# A nanobody against a cyanobacterial cAMP-binding protein

A tryptophan marks this site on the target, a cAMP-binding protein from Cyanobacteriota. It belongs to a largely helical surface of leucines and aromatic rings, bordered by histidines and glutamines. The binder was a nanobody, numbered here sequentially along its chain rather than by an antibody scheme.

Target sequence: MTQYKHEDRNHNREAQGLHPLDAIASDCPDRPTVKGETGNPSRALIKYAHSAQILTQLNSGQLFVVDSRRRCGLIVYKRFHAEFVGPGAAVGGIFDIECQQTIPVGDLVLLYPESYEERQKAFAIRRHWIRLMEQLTEQPVSLHRTQMLLTQFQHYFDRETVIRLPDEAIARLVGVLPQTVRTIRRLEQKSPVTVAVG

Starting nanobody: EVQLVESGGGLVQPGGSLRLSCAASGRTSSLFLMGWFRQAPGKGRELVASIYLTTGYTYYPDSVEGRFTISRDNAKRMVYLQMNSLRAEDTAVYYCAATKSFFRRGEYDYWGQGTQVTVSS

At the start, the nanobody's CDR3 loop placed Phe102 and Phe103 against that tryptophan, the target's Trp129. CDR2 gathered around target His128, and CDR1 met target Gln135. All structures and outcomes here were computed from models of the interface, not measured. Each trial mutated the incumbent, the best design up to that point, and was compared with it.

## The CDR3 loop and its surroundings

Trial 1 made G106D in CDR3, which was predicted to be advantageous. Glycine had grazed target Ile24, and aspartate found no lasting partner. However, the nanobody resettled: in CDR1, the Leu31 backbone gained a hydrogen bond to target Gln135, and Phe32 reached target Leu132 and Leu136. Meanwhile, binder Thr54 stopped packing against Gln135, and Phe102 left Leu132. Replacing flexible glycine may have helped indirectly by restricting the loop. G106D was carried forward.

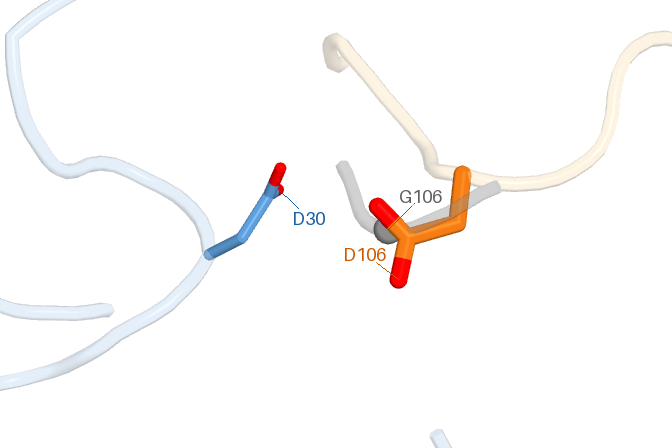
G106D near target Asp30, with the old side chain gray, the new one orange and target residues blue. In every panel, a dashed line is a polar contact in that particular model; some don't hold up in repeat predictions, and the text doesn't count them.

Trial 2 combined Y57N in CDR2 with F102Y in CDR3, for a large predicted loss. Tyr57 had rested against target His128, and Phe102 had nestled among target Trp129, Leu136, Leu149, Gln152 and Phe153. The variant could not be placed reliably on the target. Removing one ring and pushing a hydroxyl into oily surroundings could each be costly, but their effects were not separated.

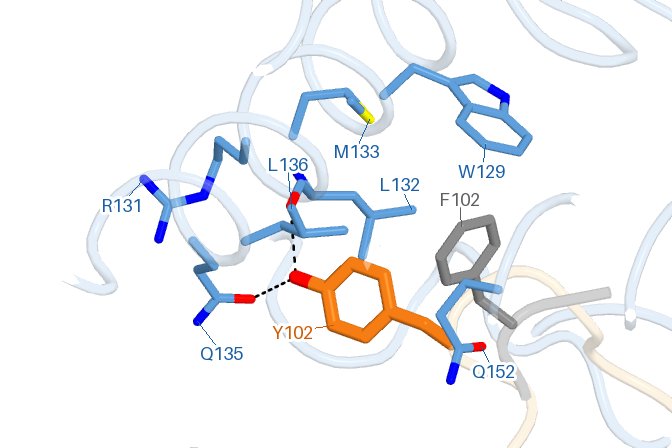
F102Y with target residues including Trp129, Leu132, Leu136 and Gln152.

In trial 3, the CDR3 mutation R104F scored below the incumbent. Arginine had hydrogen-bonded to the backbone of target Ser26 and leaned on Pro29. Phenylalanine lay against target Arg71, His155 and Tyr156 instead, while binder Arg105 formed a salt bridge with target Asp22. These new contacts apparently did not make up for the lost ones and the accompanying movement.

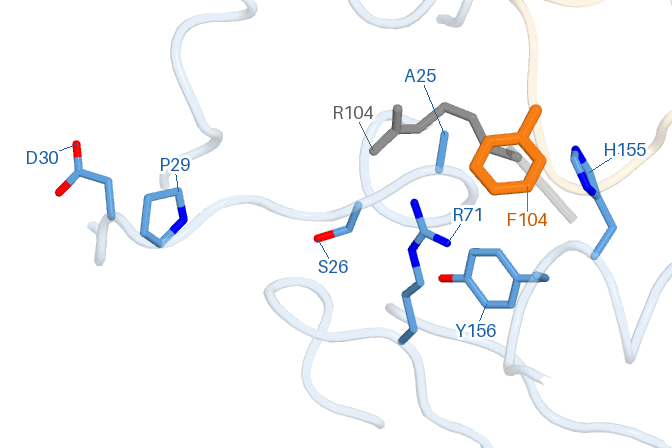
R104F with target Ser26, Pro29, Arg71, His155 and Tyr156.

## CDR2 and the flanks of CDR3

Trial 4 paired Y52H in CDR2 with R105G in CDR3 and was predicted to be severely damaging. Tyr52 had covered target His128 and Leu132; the smaller histidine kept His128, adding a hydrogen bond, but lost Leu132. Glycine gave up the contact that Arg105 had made with target His155. The nanobody adopted another orientation, and either mutation might have been responsible.

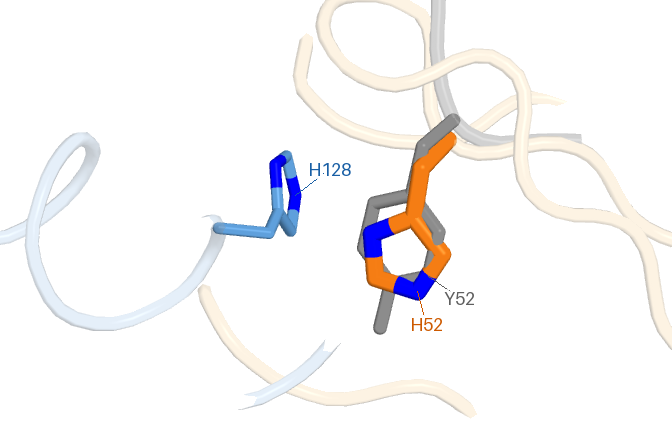
Y52H beside target His128, with the old binder laid onto the new pose.

Y59Q, the CDR2 mutation of trial 5, scored far below the incumbent. Neither tyrosine nor glutamine held a persistent contact with the target, yet the nanobody moved and its Phe32 slipped off target Leu136. The contacts explained little of so large a loss, though the ring may have supported the nanobody's own structure.

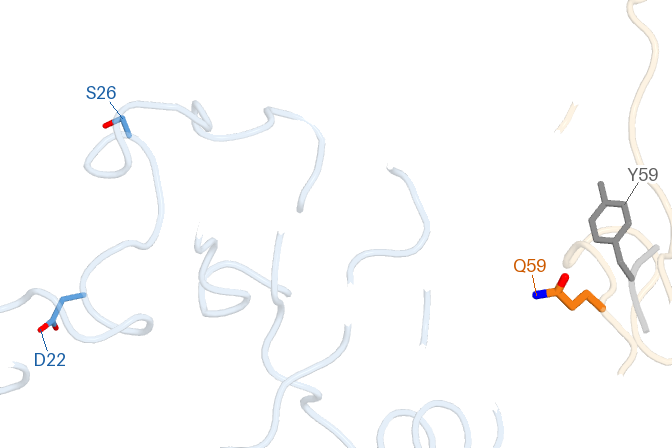
Y59Q with target Asp22 and Ser26.

Trial 6 changed CDR3 with T99S and R105L, giving a predicted loss. Position 99 stayed clear of the target as either residue. At 105, arginine's contact with target His155 gave way to leucine against Tyr156, and the nanobody docked differently. Leucine beside an aromatic ring is chemically reasonable, but that did not make the pair of mutations favorable.

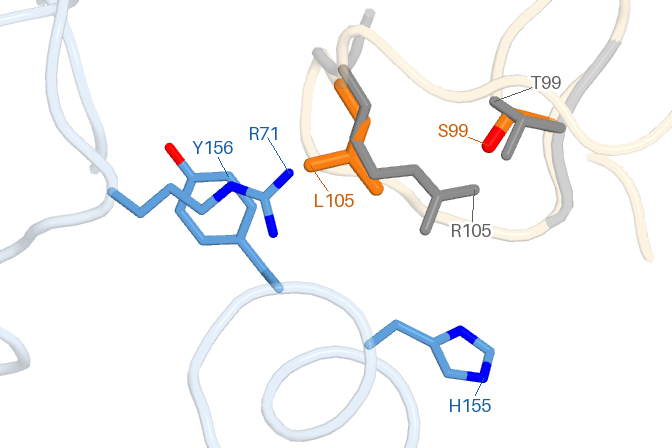
R105L and T99S with target Arg71, His155 and Tyr156, the old binder laid onto the new pose.

Trial 7 introduced R104V, which was predicted to be damaging. Valine touched target Ile24 in a slightly altered arrangement, giving up arginine's contacts with Ser26 and Pro29. Both large and small hydrophobic replacements had now fared worse, suggesting that arginine's reach and ability to donate hydrogen bonds suited this position in that incumbent.

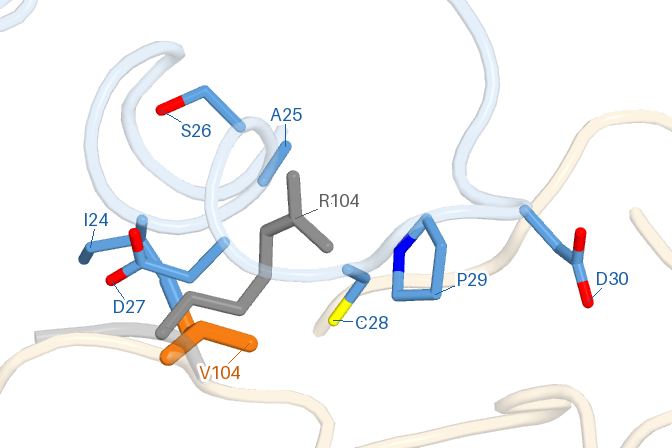
R104V beside the target stretch from Ile24 to Asp30.

## The His128 helix and the bases of the loops

In trial 8, Y57F in CDR2 was a predicted gain. Tyrosine had lain against target His128; as the nanobody adjusted, phenylalanine kept that contact and extended it to Ala124 and Ile125 on the same helix. Removing the hydroxyl plausibly let the ring settle closer to these nonpolar side chains. Y57F joined G106D in the incumbent.

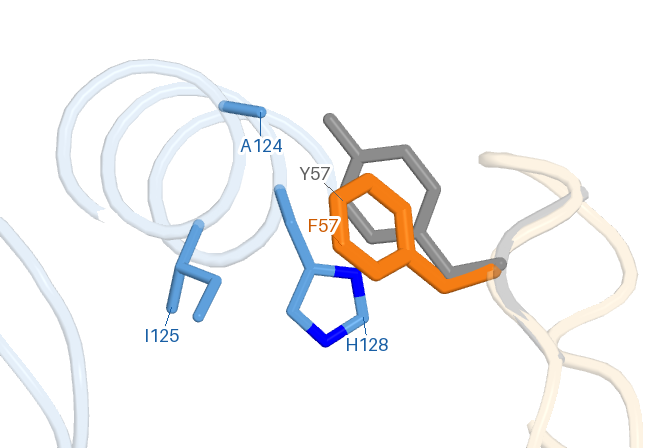
Y57F with target Ala124, Ile125 and His128, the old binder laid onto the new pose.

Trial 9 combined T99S and K100E in CDR3 and was predicted to be tolerated, scoring about level with the incumbent. Position 99 again stayed off the target. Lys100 had only brushed target Gln152, whereas Glu100 hydrogen-bonded to it through its backbone after a small repositioning. A backbone bond needs no particular side-chain charge, which may explain the tolerance. Neither mutation was kept.

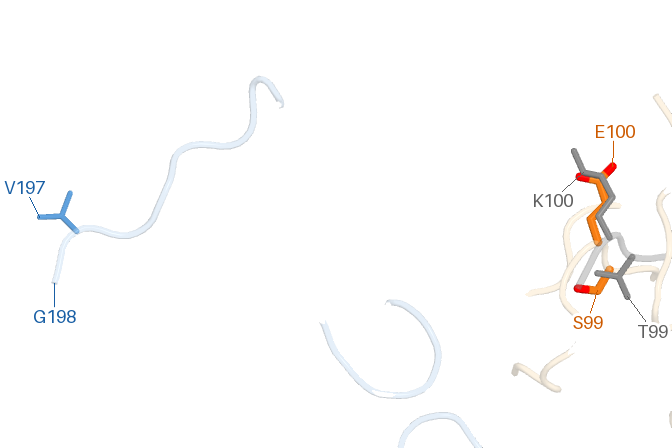
K100E and T99S with target Val197 and Gly198.

S50Q, at the base of CDR2 in trial 10, brought a large predicted loss. Neither residue engaged the target consistently, so direct contacts offered no explanation, but the nanobody took up a different orientation. The longer glutamine may have crowded the neighboring loops.

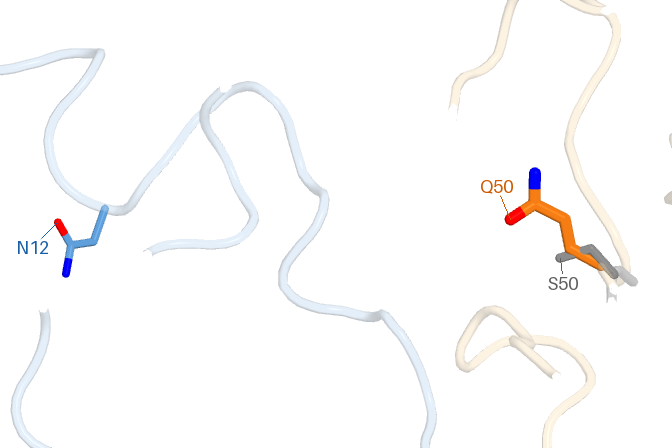
S50Q with target Asn12.

## The hydrophobic patch around Trp129 and Leu132

Trial 11 made F102M and R105E in CDR3, and the pair scored above the incumbent. Methionine retained phenylalanine's contacts with target Trp129, Leu136 and Phe153, and the backbone hydrogen bond to Gln152. It traded packing against Leu149 and Gln152 for Leu132 and Met133, perhaps because a flexible chain could follow the patch more closely than a rigid ring.

Arg105 had no regular partner in the incumbent, while Glu105 lightly touched target Arg71 and Tyr156. A negative charge should suit the neighborhood of Arg71, though no salt bridge appeared. With the nanobody slightly displaced, its Lys100 backbone also bonded to Gln152. Both mutations were carried forward, and the credit could not be divided between them.

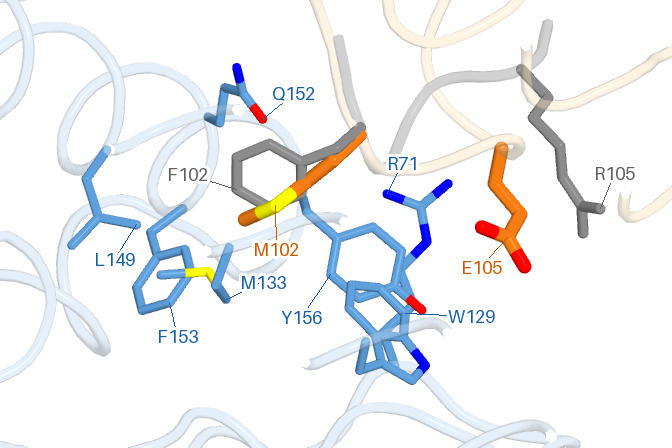
F102M and R105E with target residues including Arg71, Trp129, Met133, Phe153 and Tyr156.

In trial 12, L31I in CDR1 and Y52W in CDR2 were together predicted to be damaging. Isoleucine preserved the backbone bond to target Gln135, and tryptophan covered His128 and Leu132 as tyrosine had. Binder Tyr59 reached target Pro20 and Phe103 reached Phe157, but Met102 lost Leu136 and Phe153, and Arg104 approached the like-charged Arg71. The bulkier ring may have nudged the nanobody out of place, though isoleucine could also have contributed.

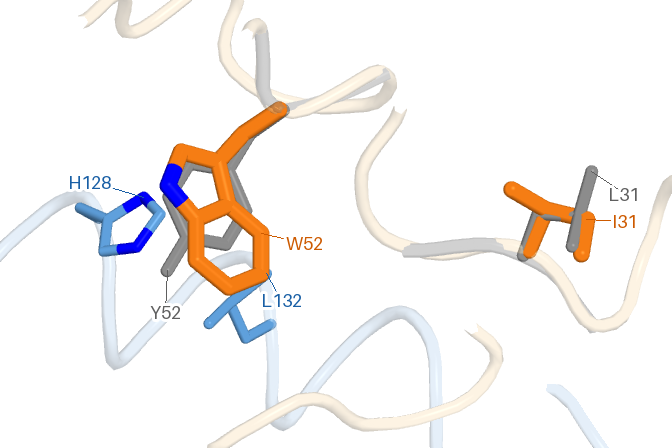
Y52W and L31I with target His128 and Leu132, the old binder laid onto the new pose.

Trial 13 tested F32S in CDR1, which scored far below the incumbent. Phenylalanine had spanned target Leu132, Gln135 and Leu136, and the small, polar serine held none of them. Binder Thr54 moved against Gln135, but Leu31 lost its bond to that residue and Met102 lost target Met133 and Phe153. The ring seemed both to cover hydrophobic surface and to steady the contacts around it.

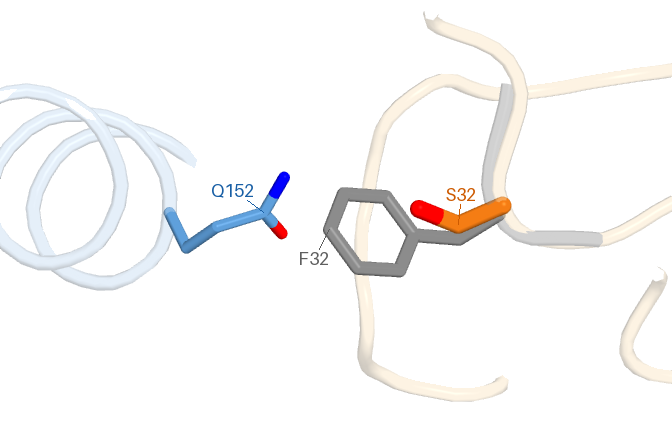
F32S with target Gln152, the old binder laid onto the new pose.

## Polar edges and the center of the site

T55N in CDR2, trial 14, was predicted to be strongly damaging. Threonine had hydrogen-bonded to target His128 and fitted against both it and Arg131. Asparagine only skimmed these residues and Gln135. As the nanobody moved, Leu31 lost its bond to target Gln135 and Phe32 left Leu136. Polarity alone appeared insufficient: threonine's compact, branched shape probably placed its hydroxyl and methyl group where each was useful.

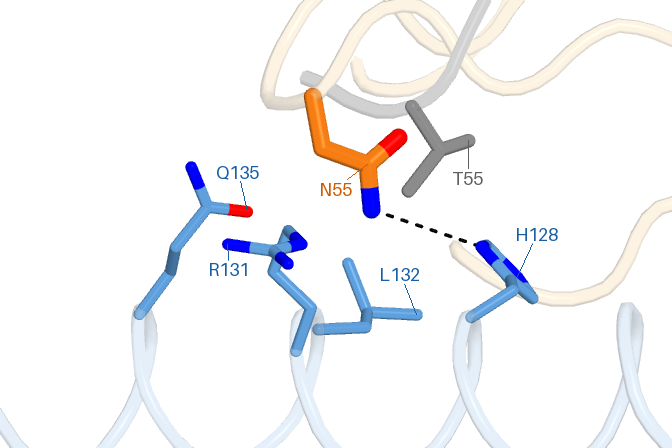
T55N with target His128, Arg131, Leu132 and Gln135.

Trial 15 made M102S in CDR3, a large predicted loss. Methionine had filled the space among target Trp129, Leu132, Met133, Leu136 and Phe153; with serine, no dependable model of the complex emerged. Since phenylalanine had also been accommodated here, the likely requirement was a sizable nonpolar side chain.

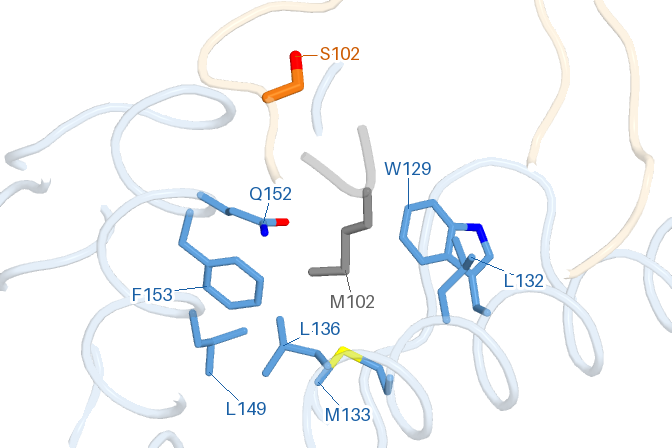
M102S with target residues including Trp129, Leu132, Met133, Leu136 and Phe153, the variant laid onto the earlier design's pose.

In trial 16, the CDR3 mutation D106F scored below the incumbent. Aspartate by then lay loosely beside target Arg71, Gln152, His155 and Tyr156. Phenylalanine pressed more firmly against Arg71, His155 and Tyr156, and binder Phe103 gained target Phe157. Across the interface, however, Leu31 lost its bond to target Gln135, and Phe32 lost Gln135 and Leu136. Closer packing on this edge apparently came at the expense of CDR1.

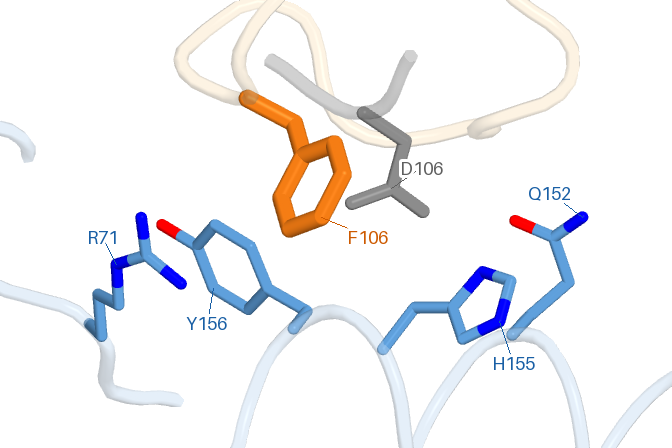
D106F with target Arg71, Gln152, His155 and Tyr156.

## What this target wants from a binder

The best design was the one from trial 11, carrying Y57F, F102M, R105E and G106D. It scored far above the starting nanobody, and its interface was predicted with confidence.

Final nanobody: EVQLVESGGGLVQPGGSLRLSCAASGRTSSLFLMGWFRQAPGKGRELVASIYLTTGFTYYPDSVEGRFTISRDNAKRMVYLQMNSLRAEDTAVYYCAATKSMFREDEYDYWGQGTQVTVSS

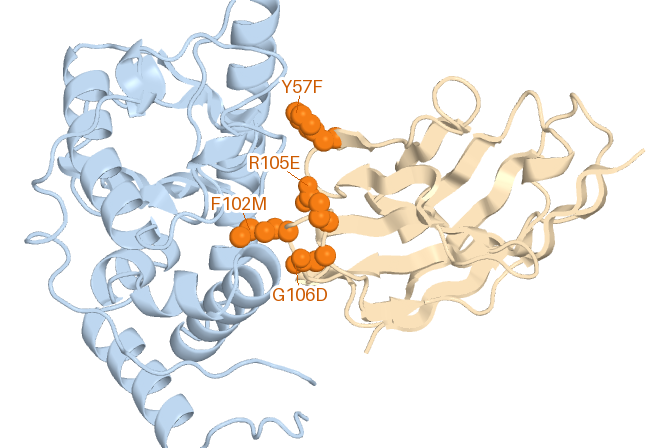
The final complex, with the target pale blue, the binder pale orange and side chains that differ from the start as orange spheres.

The predictions favored a hydrophobic center built from CDR3 and CDR1. Binder position 102 called for a substantial nonpolar side chain against target Trp129, with methionine in the best design, and Phe32 supplied a ring over target Leu132 and Leu136. Binder Phe103 lay among target Phe84, Trp129, Gln152, Phe153 and Tyr156, although no trial tested its replacement.

Around target His128, the models favored phenylalanine at binder position 57 and threonine at 55. Tyrosine remained the choice at 52, where alternatives were tried only alongside other mutations. Hydrogen bonds lined the edges, from binder Thr54 and the Leu31 backbone to target Gln135, and from the backbones of Lys100 and Met102 to target Gln152. Near target Arg71, the best design had acidic residues at 105 and 106, though neither formed a firm contact.

The predictions argued against serine at binder positions 32 and 102, asparagine at 55, hydrophobic replacements for Arg104, and phenylalanine at 106. They also favored keeping Ser50 and Tyr59, where glutamine was costly even though neither position held a lasting contact with the target when tested.